Biochemist: How does an antibody grip a largely helical surface where small and hydrophobic residues lie among amides and positive charges? That is the problem at this site on Hemoglobin-1 from Phacoides pectinatus.

The target is: MSLSAAQKDNVKSSWAKASAAWGTAGPEFFMALFDAHDDVFAKFSGLFKGAAKGTVKNTPEMAAQAQSFKGLVSNWVDNLDNAGALEGQCKTFAANHKARGISAGQLEAAFKVLAGFMKSYGGDEGAWTAVAGALMGMIRPNM

The starting Fv is: VH: EVQLVESGGGLVQPGGSLRLSCAASGFTISDDLMTWVRQAPGKGLEWVSVIDVRGDTYYADSVKGRFTISRHNSKNTLFLQMNSLRAEDTAVYYCARQLYGNELDVWGQGTTVTVSS VL: DIQMTQSPSSLSASVGDRVTITCRASQSIITELNWYQQKPGKAPKLLIFAANYLDTGAPSRFSGSGSGTDFTLTISSLQPEDFATYYCQQSFIVTRLTFGQGTKLEIK

Folding the sequences together gives this model.
């Protein structure tokens, strides 16, 4: 992990702000992702039982997906100083998404959307991009 | 209406073979993970096998090497080939659809396999 | 494998009672836990997904809570149709699901 202490501090503090508001922010993040990447939305067709993109924001399925993602990112942020733990979490994450037919490129696109999204919560886009690069370094070999 | 219907269960001697089928309607079987779960008489639920969207297969240790999960996309049907059957394989076998959140939202009614001398 | 332990293994209760059933995972599964109801001779039926979200068509008297390793299913006021066996299931490892051993809820 080649993040500076300042980058780690920014990621931790901005995530604390976003996660406190994640009931609203989480669905907004997923809608931003789906609006930017139709191919990513298509991978969620089973979850949303074939519903149109314009109808999915305020559904229990979206809330559950947002909750799961919050837990996952919180674990990554809590372990920024523990490469072994991050590697284990990334292997599980990769295996689960590979089973769903989700590509490494689609995961990378989602991290890019997240890095931009976190600016509204005081996130430094460069810091979040550096975290995403480190995570993708552990994810991609397991895809 | 989403529906799963299992068939192919029956009485078989130890060491024998059976092939279970699970016919799906109301959705395309290759779009989701598809799972077999079994329940021995008077016991709880035990995960058996899953086939993923890419067609890769995964098995519980108790059946690995003996059971093979597969699907036939044009027939919209899931299969479980069971070889080298043992008494402890006696159970009701369910197929289920496994959604993105890994919940099993639709189950068949089950088919009974009895392995007995 | 992630071990799922339910408690109690059985209980007796009356119509109108509030009931809680617990499920413990051997490692953190965040909120990746589902609950199923099974009546005798029937397939299991999904009740709750992602720890606390009620499946479509499940009665509002059912609720789930918890995160990490400790989870609870609550029935606020038992109805005659709720006497069944309940299973928790971890969904954290998509290609290797595991279930709790079940909790049988019987009429008192």
């Amino acid at each position: 992990m080649s993040l500076s202490a300042a980058q780690k501090d920014n990621v931790k503090s901005s995530w604390a702000k976003a996660s406190a508001a994640w009931g609203t922010a989480g669905p907004e993040f997923f809608m931003a992702l789906f609006d930017a990447h139709d191919d990513v939305f298509a991978k969620f067709s089973g979850l949303f039982k074939g519903a149109a993109k314009g109808t999915v924001k305020n559904t229990p399925e979206m809330a559950a997906q947002a909750q799961s993602f919050k837990g996952l990112v919180s674990n990554w942020v809590d372990n920024l100083d523990n490469a072994g733990a991050l590697e284990g979490q990334c292997k599980t994450f990769a295996a689960n998404h590979k089973a769903r037919g989700i590509s490494a490129g689609q995961l990378e696109a989602a991290f890019k959307v997240l890095a931009g999204f976190m600016k509204s919560y005081g996130g430094d886009e460069g810091a979040w991009t550096a975290v995403a690069g480190a995570l993708m370094g552990m994810i991609r070999p397991n895809m | 209406e989403v529906q799963l219907v299992e068939s192919g269960g029956g009485l078989v001697q130890p060491g024998g073979s059976l092939r279970l089928s699970c016919a799906a309607s109301g959705f395309t079987i290759s779009d989701d993970l598809m799972t077999w779960v079994r329940q021995a008489p008077g016991k709880g639920l035990e995960w058996v096998s899953v086939i993923d969207v890419r067609g890769d297969t995964y098995y519980a240790d108790s059946v690995k090497g003996r059971f093979t999960i597969s699907r036939h996309n044009s027939k919209n049907t899931l299969f479980l080939q069971m070889n080298s059957l043992r008494a402890e394989d006696t159970a009701v076998y369910y197929c289920a659809r496994q959604l993105y959140g890994n919940e099993l939202d639709v189950w068949g009614q089950g088919t009974t396999v009895t392995v007995s001398s | 494998d992630i071990q799922m332990t339910q408690s109690p293994s059985s209980l007796s209760a009356s119509v109108g009672d509030r009931v809680t059933i617990t499920c413990r995972a051997s490692q953190s599964i965040i909120t990746e836990l589902n609950w199923y109801q099974q009546k005798p001779g029937k397939a299991p039926k999904l009740l709750i997904f992602a720890a606390n979200y009620l499946d479509t068509g499940a009665p509002s008297r059912f609720s789930g809570s918890g995160s990490g390793t400790d989870f609870t299913l609550t029935i606020s006021s038992l109805q005659p149709e709720d006497f069944a066996t309940y299973y928790c299931q971890q969904s954290f490892i998509v290609t290797r699901l595991t279930f709790g051993q079940g909790t049988k809820l019987e009429i008192k």

Structural biologist: All structures and binding effects here come from a prediction model, not from laboratory measurement. H: and L: mark the antibody's heavy and light chains, and unprefixed residues are the target's. Numbering runs sequentially along each chain. Each step builds on the current lead, initially the starting Fv.

Biochemist: What does L:Ile30Phe do in CDR-L1?

Structural biologist: Predicted binding is reduced. Isoleucine rests against Gly71 on a target helix, and phenylalanine also reaches Asn75. That added contact doesn't explain the loss, though the rigid ring may fit less comfortably. Isoleucine stays.

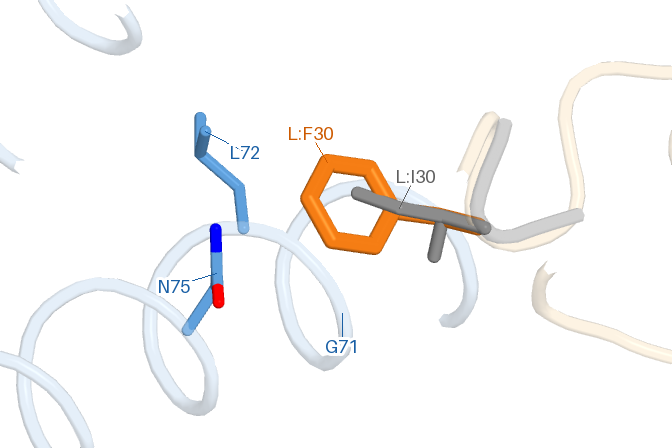
L:Ile30Phe beside Gly71, Leu72 and Asn75, with the old side chain gray, the new one orange and target residues blue. Here and below, any dashes link polar atoms that lie close in one sampled model; the text counts only contacts that most of the models share.

Biochemist: And H:Tyr100Trp, in CDR-H3?

Structural biologist: It leaves predicted binding essentially unchanged. Tyrosine nestles among Phe44, Leu47, Gln65, Arg100 and Ile102 and hydrogen-bonds to His97. Tryptophan keeps that packing, adds Lys43 and trades the His97 bond for one to Gln65. The exchange seems about even and isn't adopted.

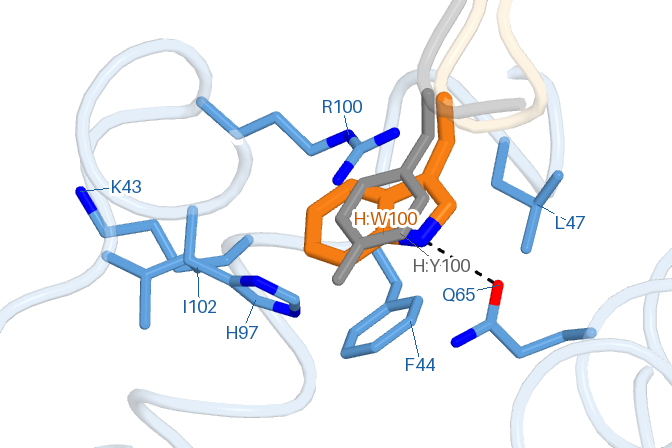
H:Tyr100Trp among Phe44, Leu47, Gln65 and His97.

Biochemist: Suppose H:Tyr100Ile comes with H:Gly101Lys.

Structural biologist: Predicted binding is about the same. Isoleucine retains Phe44, Leu47 and Arg100 but gives up Gln65, His97 and Ile102. Where glycine only grazes the target, lysine lies against Leu47 and hydrogen-bonds to Ser68, perhaps compensating. Neither is kept.

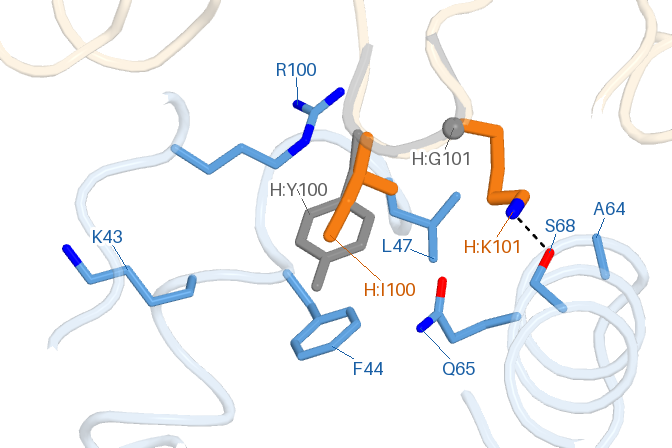
H:Tyr100Ile and H:Gly101Lys with Phe44, Leu47, Ser68 and Arg100.

Biochemist: What about H:Tyr100Phe with L:Tyr53Phe, in CDR-L2?

Structural biologist: Predicted binding is improved, making this the current lead. Each ring sheds a hydroxyl. H:Phe100 loses the His97 bond and Gln65 contact but gains Lys43, while L:Phe53 still covers Ala63, Ala64 and Gln67. Nearby, L:Ala50 slips off Ala64. Less polar rings may suit these partly hydrophobic patches, but this step cannot apportion the credit.

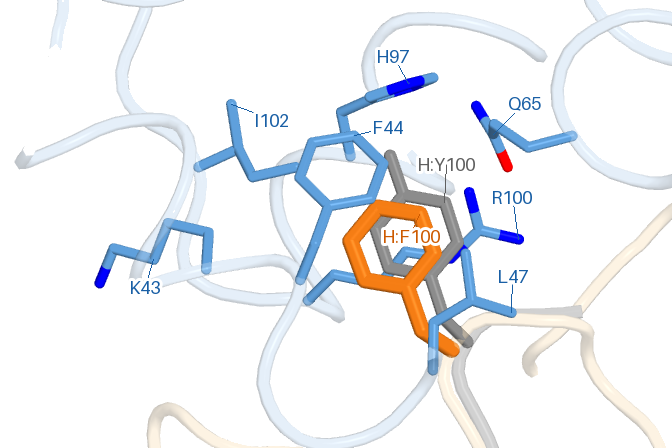
H:Tyr100Phe with Lys43, Phe44, Leu47, His97 and Ile102.

Biochemist: How does H:Asn102Asp fare in CDR-H3?

Structural biologist: It improves predicted binding and joins the current lead. Asparagine's hydrogen bond to Arg100 becomes a salt bridge, so the likely benefit is a complementary charge at nearly the same size. In CDR-H2, H:Val53 also gains contact with Gly101, and H:Arg54 bonds to the Lys98 backbone.

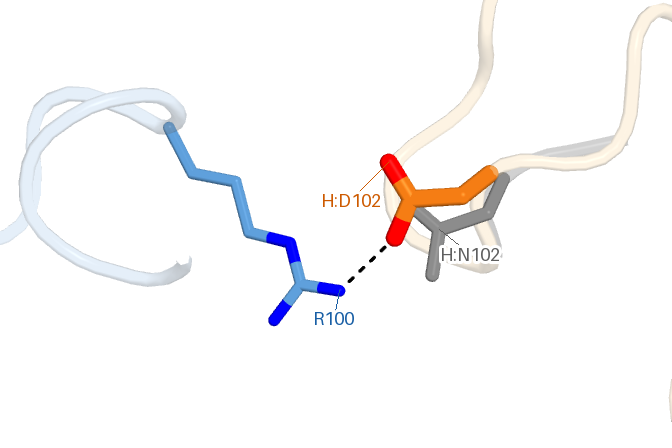
H:Asn102Asp beside the target's Arg100.

Biochemist: What happens with H:Arg54Tyr plus L:Ile93Leu, in CDR-L3?

Structural biologist: The pair reduces predicted binding and is dropped. Tyrosine removes a positive charge near Lys98 and reaches Gly101, but the bond to the Lys98 backbone disappears, as does the contact between H:Val53 and Gly101. Meanwhile L:Leu93 only brushes Thr92, where isoleucine sits snugly. Either substitution could be responsible.

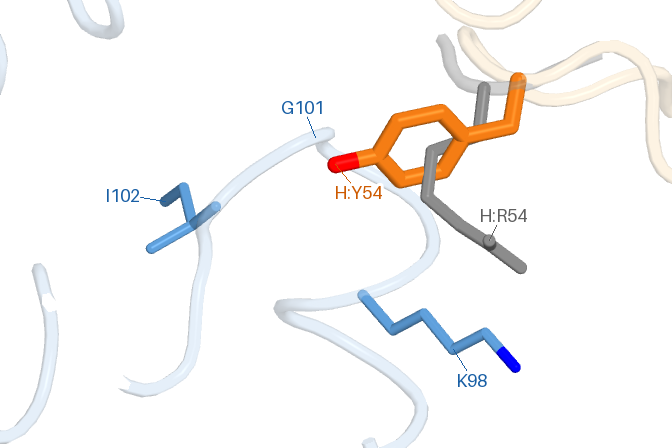
H:Arg54Tyr near Lys98, Gly101 and Ile102.

Biochemist: And H:Leu99Tyr with H:Phe100Pro?

Structural biologist: Predicted binding is reduced, so the current lead stands. Tyrosine bonds to the backbones of Gly46 and Leu47, where leucine hardly makes contact. But proline loses the packing against Phe44, Arg100 and Ile102, along with the backbone hydrogen bond to Arg100. H:Val53 also leaves Gly101, and L:Phe49 leaves Pro60. These losses plausibly outweigh the new bonds.

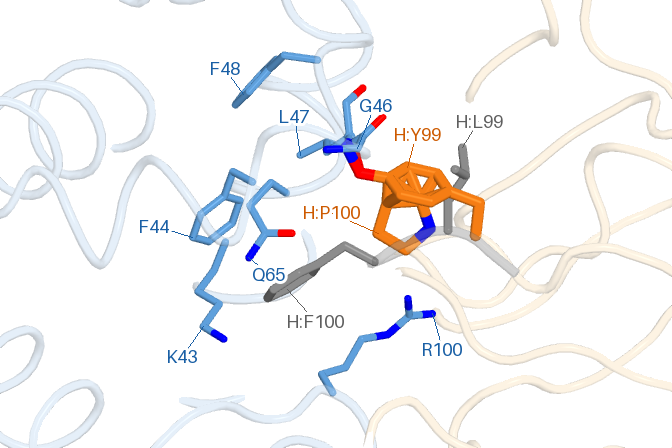
H:Leu99Tyr and H:Phe100Pro with Phe44, Gly46, Leu47 and Arg100.

Biochemist: What comes of H:Asp52Leu together with H:Asp102Pro?

Structural biologist: Predicted binding is greatly reduced, and both are discarded. Leucine touches Ala99 just as aspartate does, but proline forfeits the Arg100 salt bridge and may distort CDR-H3. CDR-H2 loosens too, with H:Val53 losing Gly101 and H:Arg54 losing its bond and packing with Lys98. The damage can't be pinned on one substitution.

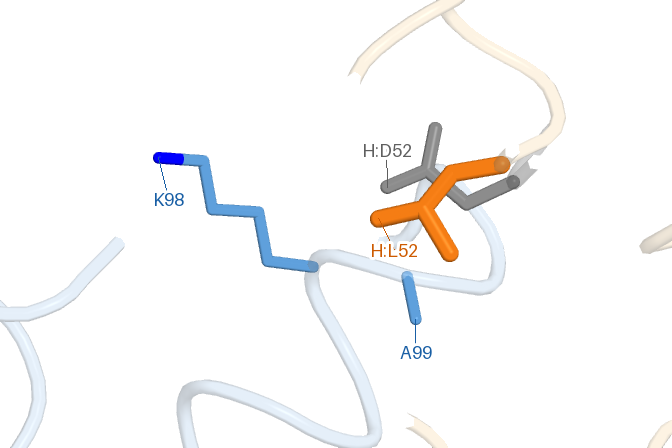
H:Asp52Leu next to Lys98 and Ala99.

Biochemist: How about H:Val53Tyr with L:Asn52Ile?

Structural biologist: This sharply reduces predicted binding, so neither goes forward. Tyrosine preserves valine's contacts, including the backbone bond to Ala99, though H:Leu33 loses Ala99 while H:Phe100 gains Leu47. In CDR-L2, isoleucine replaces a hydrogen bond to Gln67 with simple packing. Depriving that amide of a partner may be costly, as may accommodating the bulky tyrosine.

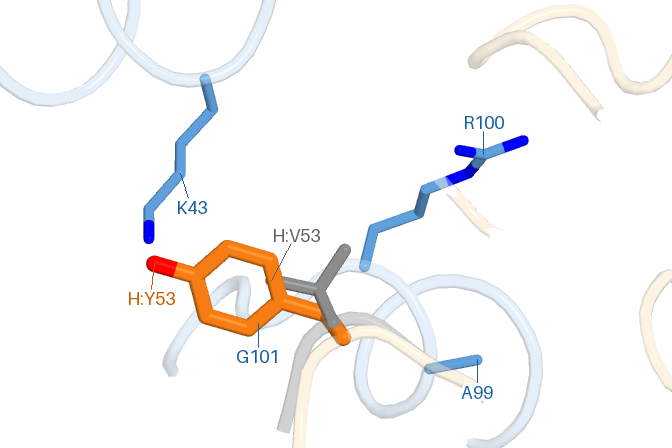
H:Val53Tyr with Lys43, Ala99, Arg100 and Gly101.

Biochemist: What does H:Arg54Trp do alone?

Structural biologist: Predicted binding is reduced, and arginine stays. Tryptophan keeps the bond to the Lys98 backbone but shifts its packing from Lys98 to Gly101, which H:Val53 no longer touches. Relieving the charge repulsion apparently doesn't pay for that rearrangement.

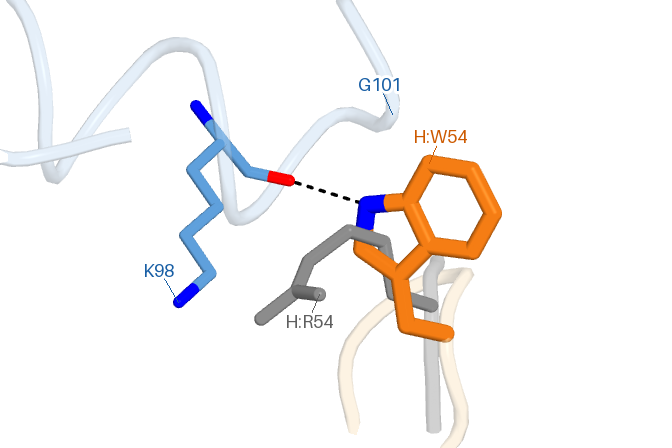
H:Arg54Trp beside Lys98 and Gly101.

Biochemist: And the reversion L:Phe53Tyr?

Structural biologist: Restoring the hydroxyl reduces predicted binding. Tyrosine still covers Ala63, Ala64 and Gln67 and even adds Pro60, but it gains no hydrogen bond to the target. I suspect a cost for pulling its hydroxyl out of water. Phenylalanine stays, and this isolated comparison suggests it contributes to the earlier paired gain.

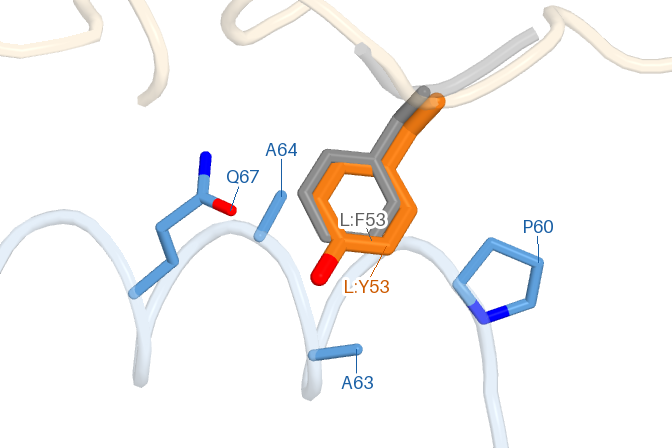
L:Phe53Tyr against Pro60, Ala63, Ala64 and Gln67.

Biochemist: What about H:Tyr58His, in CDR-H2, with L:Ile30Leu?

Structural biologist: Predicted binding is improved, and both enter the current lead. Neither residue at H:58 contacts the target consistently, and leucine touches only Gly71, whereas isoleucine in the preceding lead also touches Leu72. The contacts don't explain the gain or reveal which substitution supplies it.

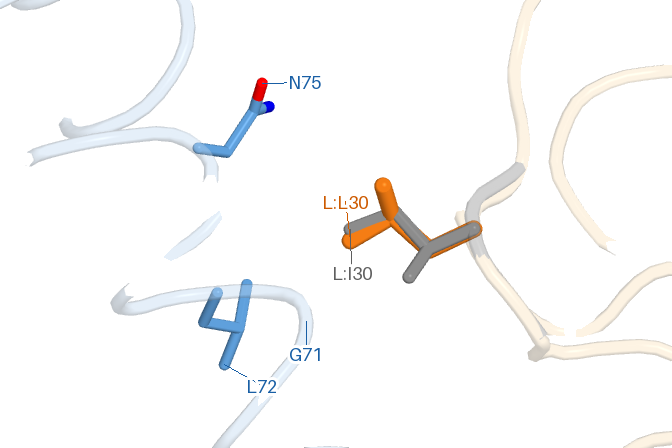
L:Ile30Leu near Gly71, Leu72 and Asn75.

Biochemist: Suppose H:Asp52Glu accompanies H:Arg54Phe.

Structural biologist: There is no clear change in predicted binding. Glutamate keeps the Ala99 contact, and both it and H:Asp56 form salt bridges with Lys98. Phenylalanine lies against Gly101 instead of Lys98, and L:Phe92 loses Thr92. The new charge pairs may offset the cost of replacing arginine, but the current lead stays.

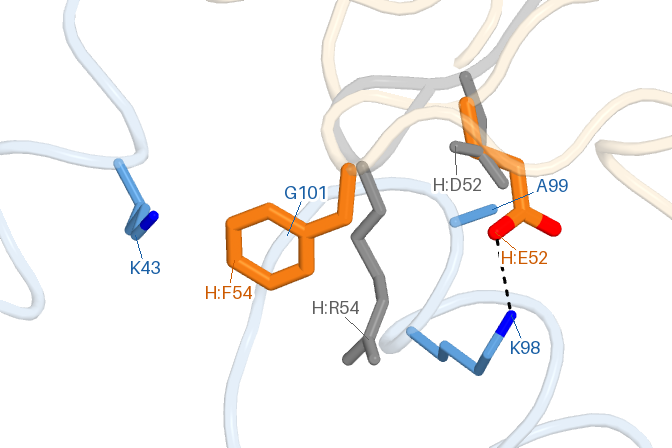
H:Asp52Glu and H:Arg54Phe with Lys98, Ala99 and Gly101.

Biochemist: How do L:Ala50Glu and L:Phe92Leu fare?

Structural biologist: Predicted binding holds roughly level, and neither is adopted. Glutamate adds packing with Gln67 and Ser68 and a bond to the Ser68 backbone, but L:Thr31 loses its bond to Gln67. In CDR-L3, leucine keeps the backbone bond to Asn96 while giving up Thr92. Gains and losses seem to cancel.

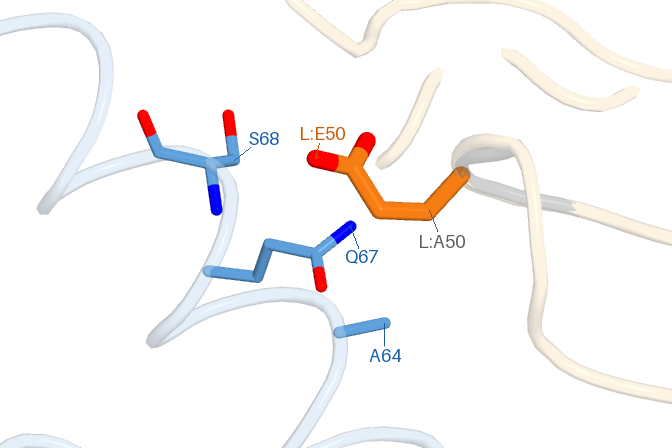
L:Ala50Glu alongside Ala64, Gln67 and Ser68.

Biochemist: And H:Phe100Ile with H:Asp102Ser?

Structural biologist: Predicted binding is effectively unchanged, so the current lead remains. Isoleucine keeps Phe44 and Arg100, backbone bond included, and exchanges Gln65 and Ile102 for Leu47. Serine scarcely reaches Arg100. The contacts don't show why losing the salt bridge is tolerated, but it appears dispensable in this pairing.

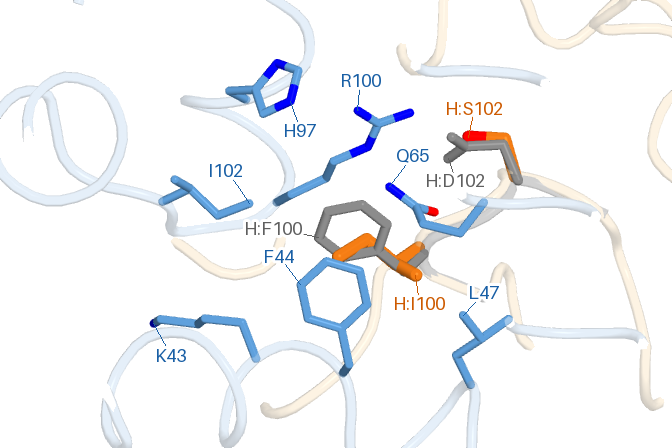
H:Phe100Ile and H:Asp102Ser among Phe44, Leu47, Arg100 and Ile102.

Biochemist: Which design comes out best overall?

Structural biologist: The one carrying H:Tyr58His, H:Tyr100Phe, H:Asn102Asp, L:Ile30Leu and L:Tyr53Phe. Its predicted binding is greatly improved over the start, and its interface is modelled with confidence.

Its sequence is: VH: EVQLVESGGGLVQPGGSLRLSCAASGFTISDDLMTWVRQAPGKGLEWVSVIDVRGDTHYADSVKGRFTISRHNSKNTLFLQMNSLRAEDTAVYYCARQLFGDELDVWGQGTTVTVSS VL: DIQMTQSPSSLSASVGDRVTITCRASQSILTELNWYQQKPGKAPKLLIFAANFLDTGAPSRFSGSGSGTDFTLTISSLQPEDFATYYCQQSFIVTRLTFGQGTKLEIK

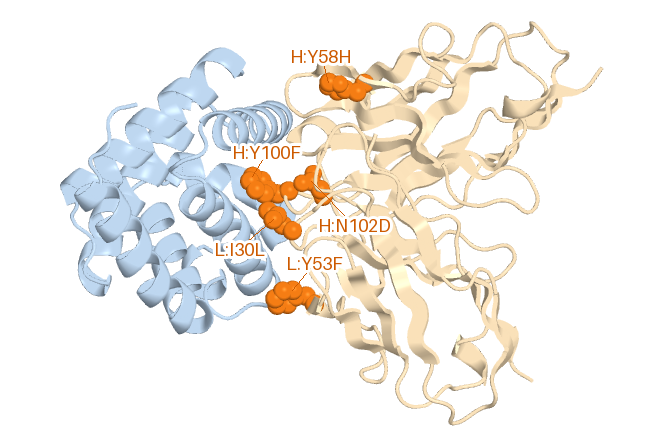
The whole final complex, with the target pale blue, the binder pale orange and side chains that differ from the start as orange spheres.

Biochemist: So what does this target want from a binder?

Structural biologist: The predictions favor a CDR-H3 organized around Arg100. At H:100 they favor a sizeable hydrophobic side chain against Phe44, with the backbone bonded to Arg100. Aromatic rings serve, as does isoleucine in the pairings tried. At H:102, aspartate beats asparagine, although serine is tolerated alongside H:Ile100.

On the light chain, they favor phenylalanine over tyrosine at L:53, against Ala63 and Ala64, with polar partners for Gln67 and Ser68 at L:Thr31, L:Asn52 and L:Glu32. Facing Gly71, L:30 does better aliphatic than as phenylalanine, and leucine's gain comes only in company with H:His58.

They disfavor aromatic replacements for H:Arg54, which at best break even when paired with H:Glu52. Proline at H:100 or H:102, tyrosine at H:53 and isoleucine at L:52 also look worth avoiding, though that evidence comes from paired substitutions. Overall, the modelled gains come from modest changes in polarity, charge and shape, while larger side chains that add contacts bring no improvement.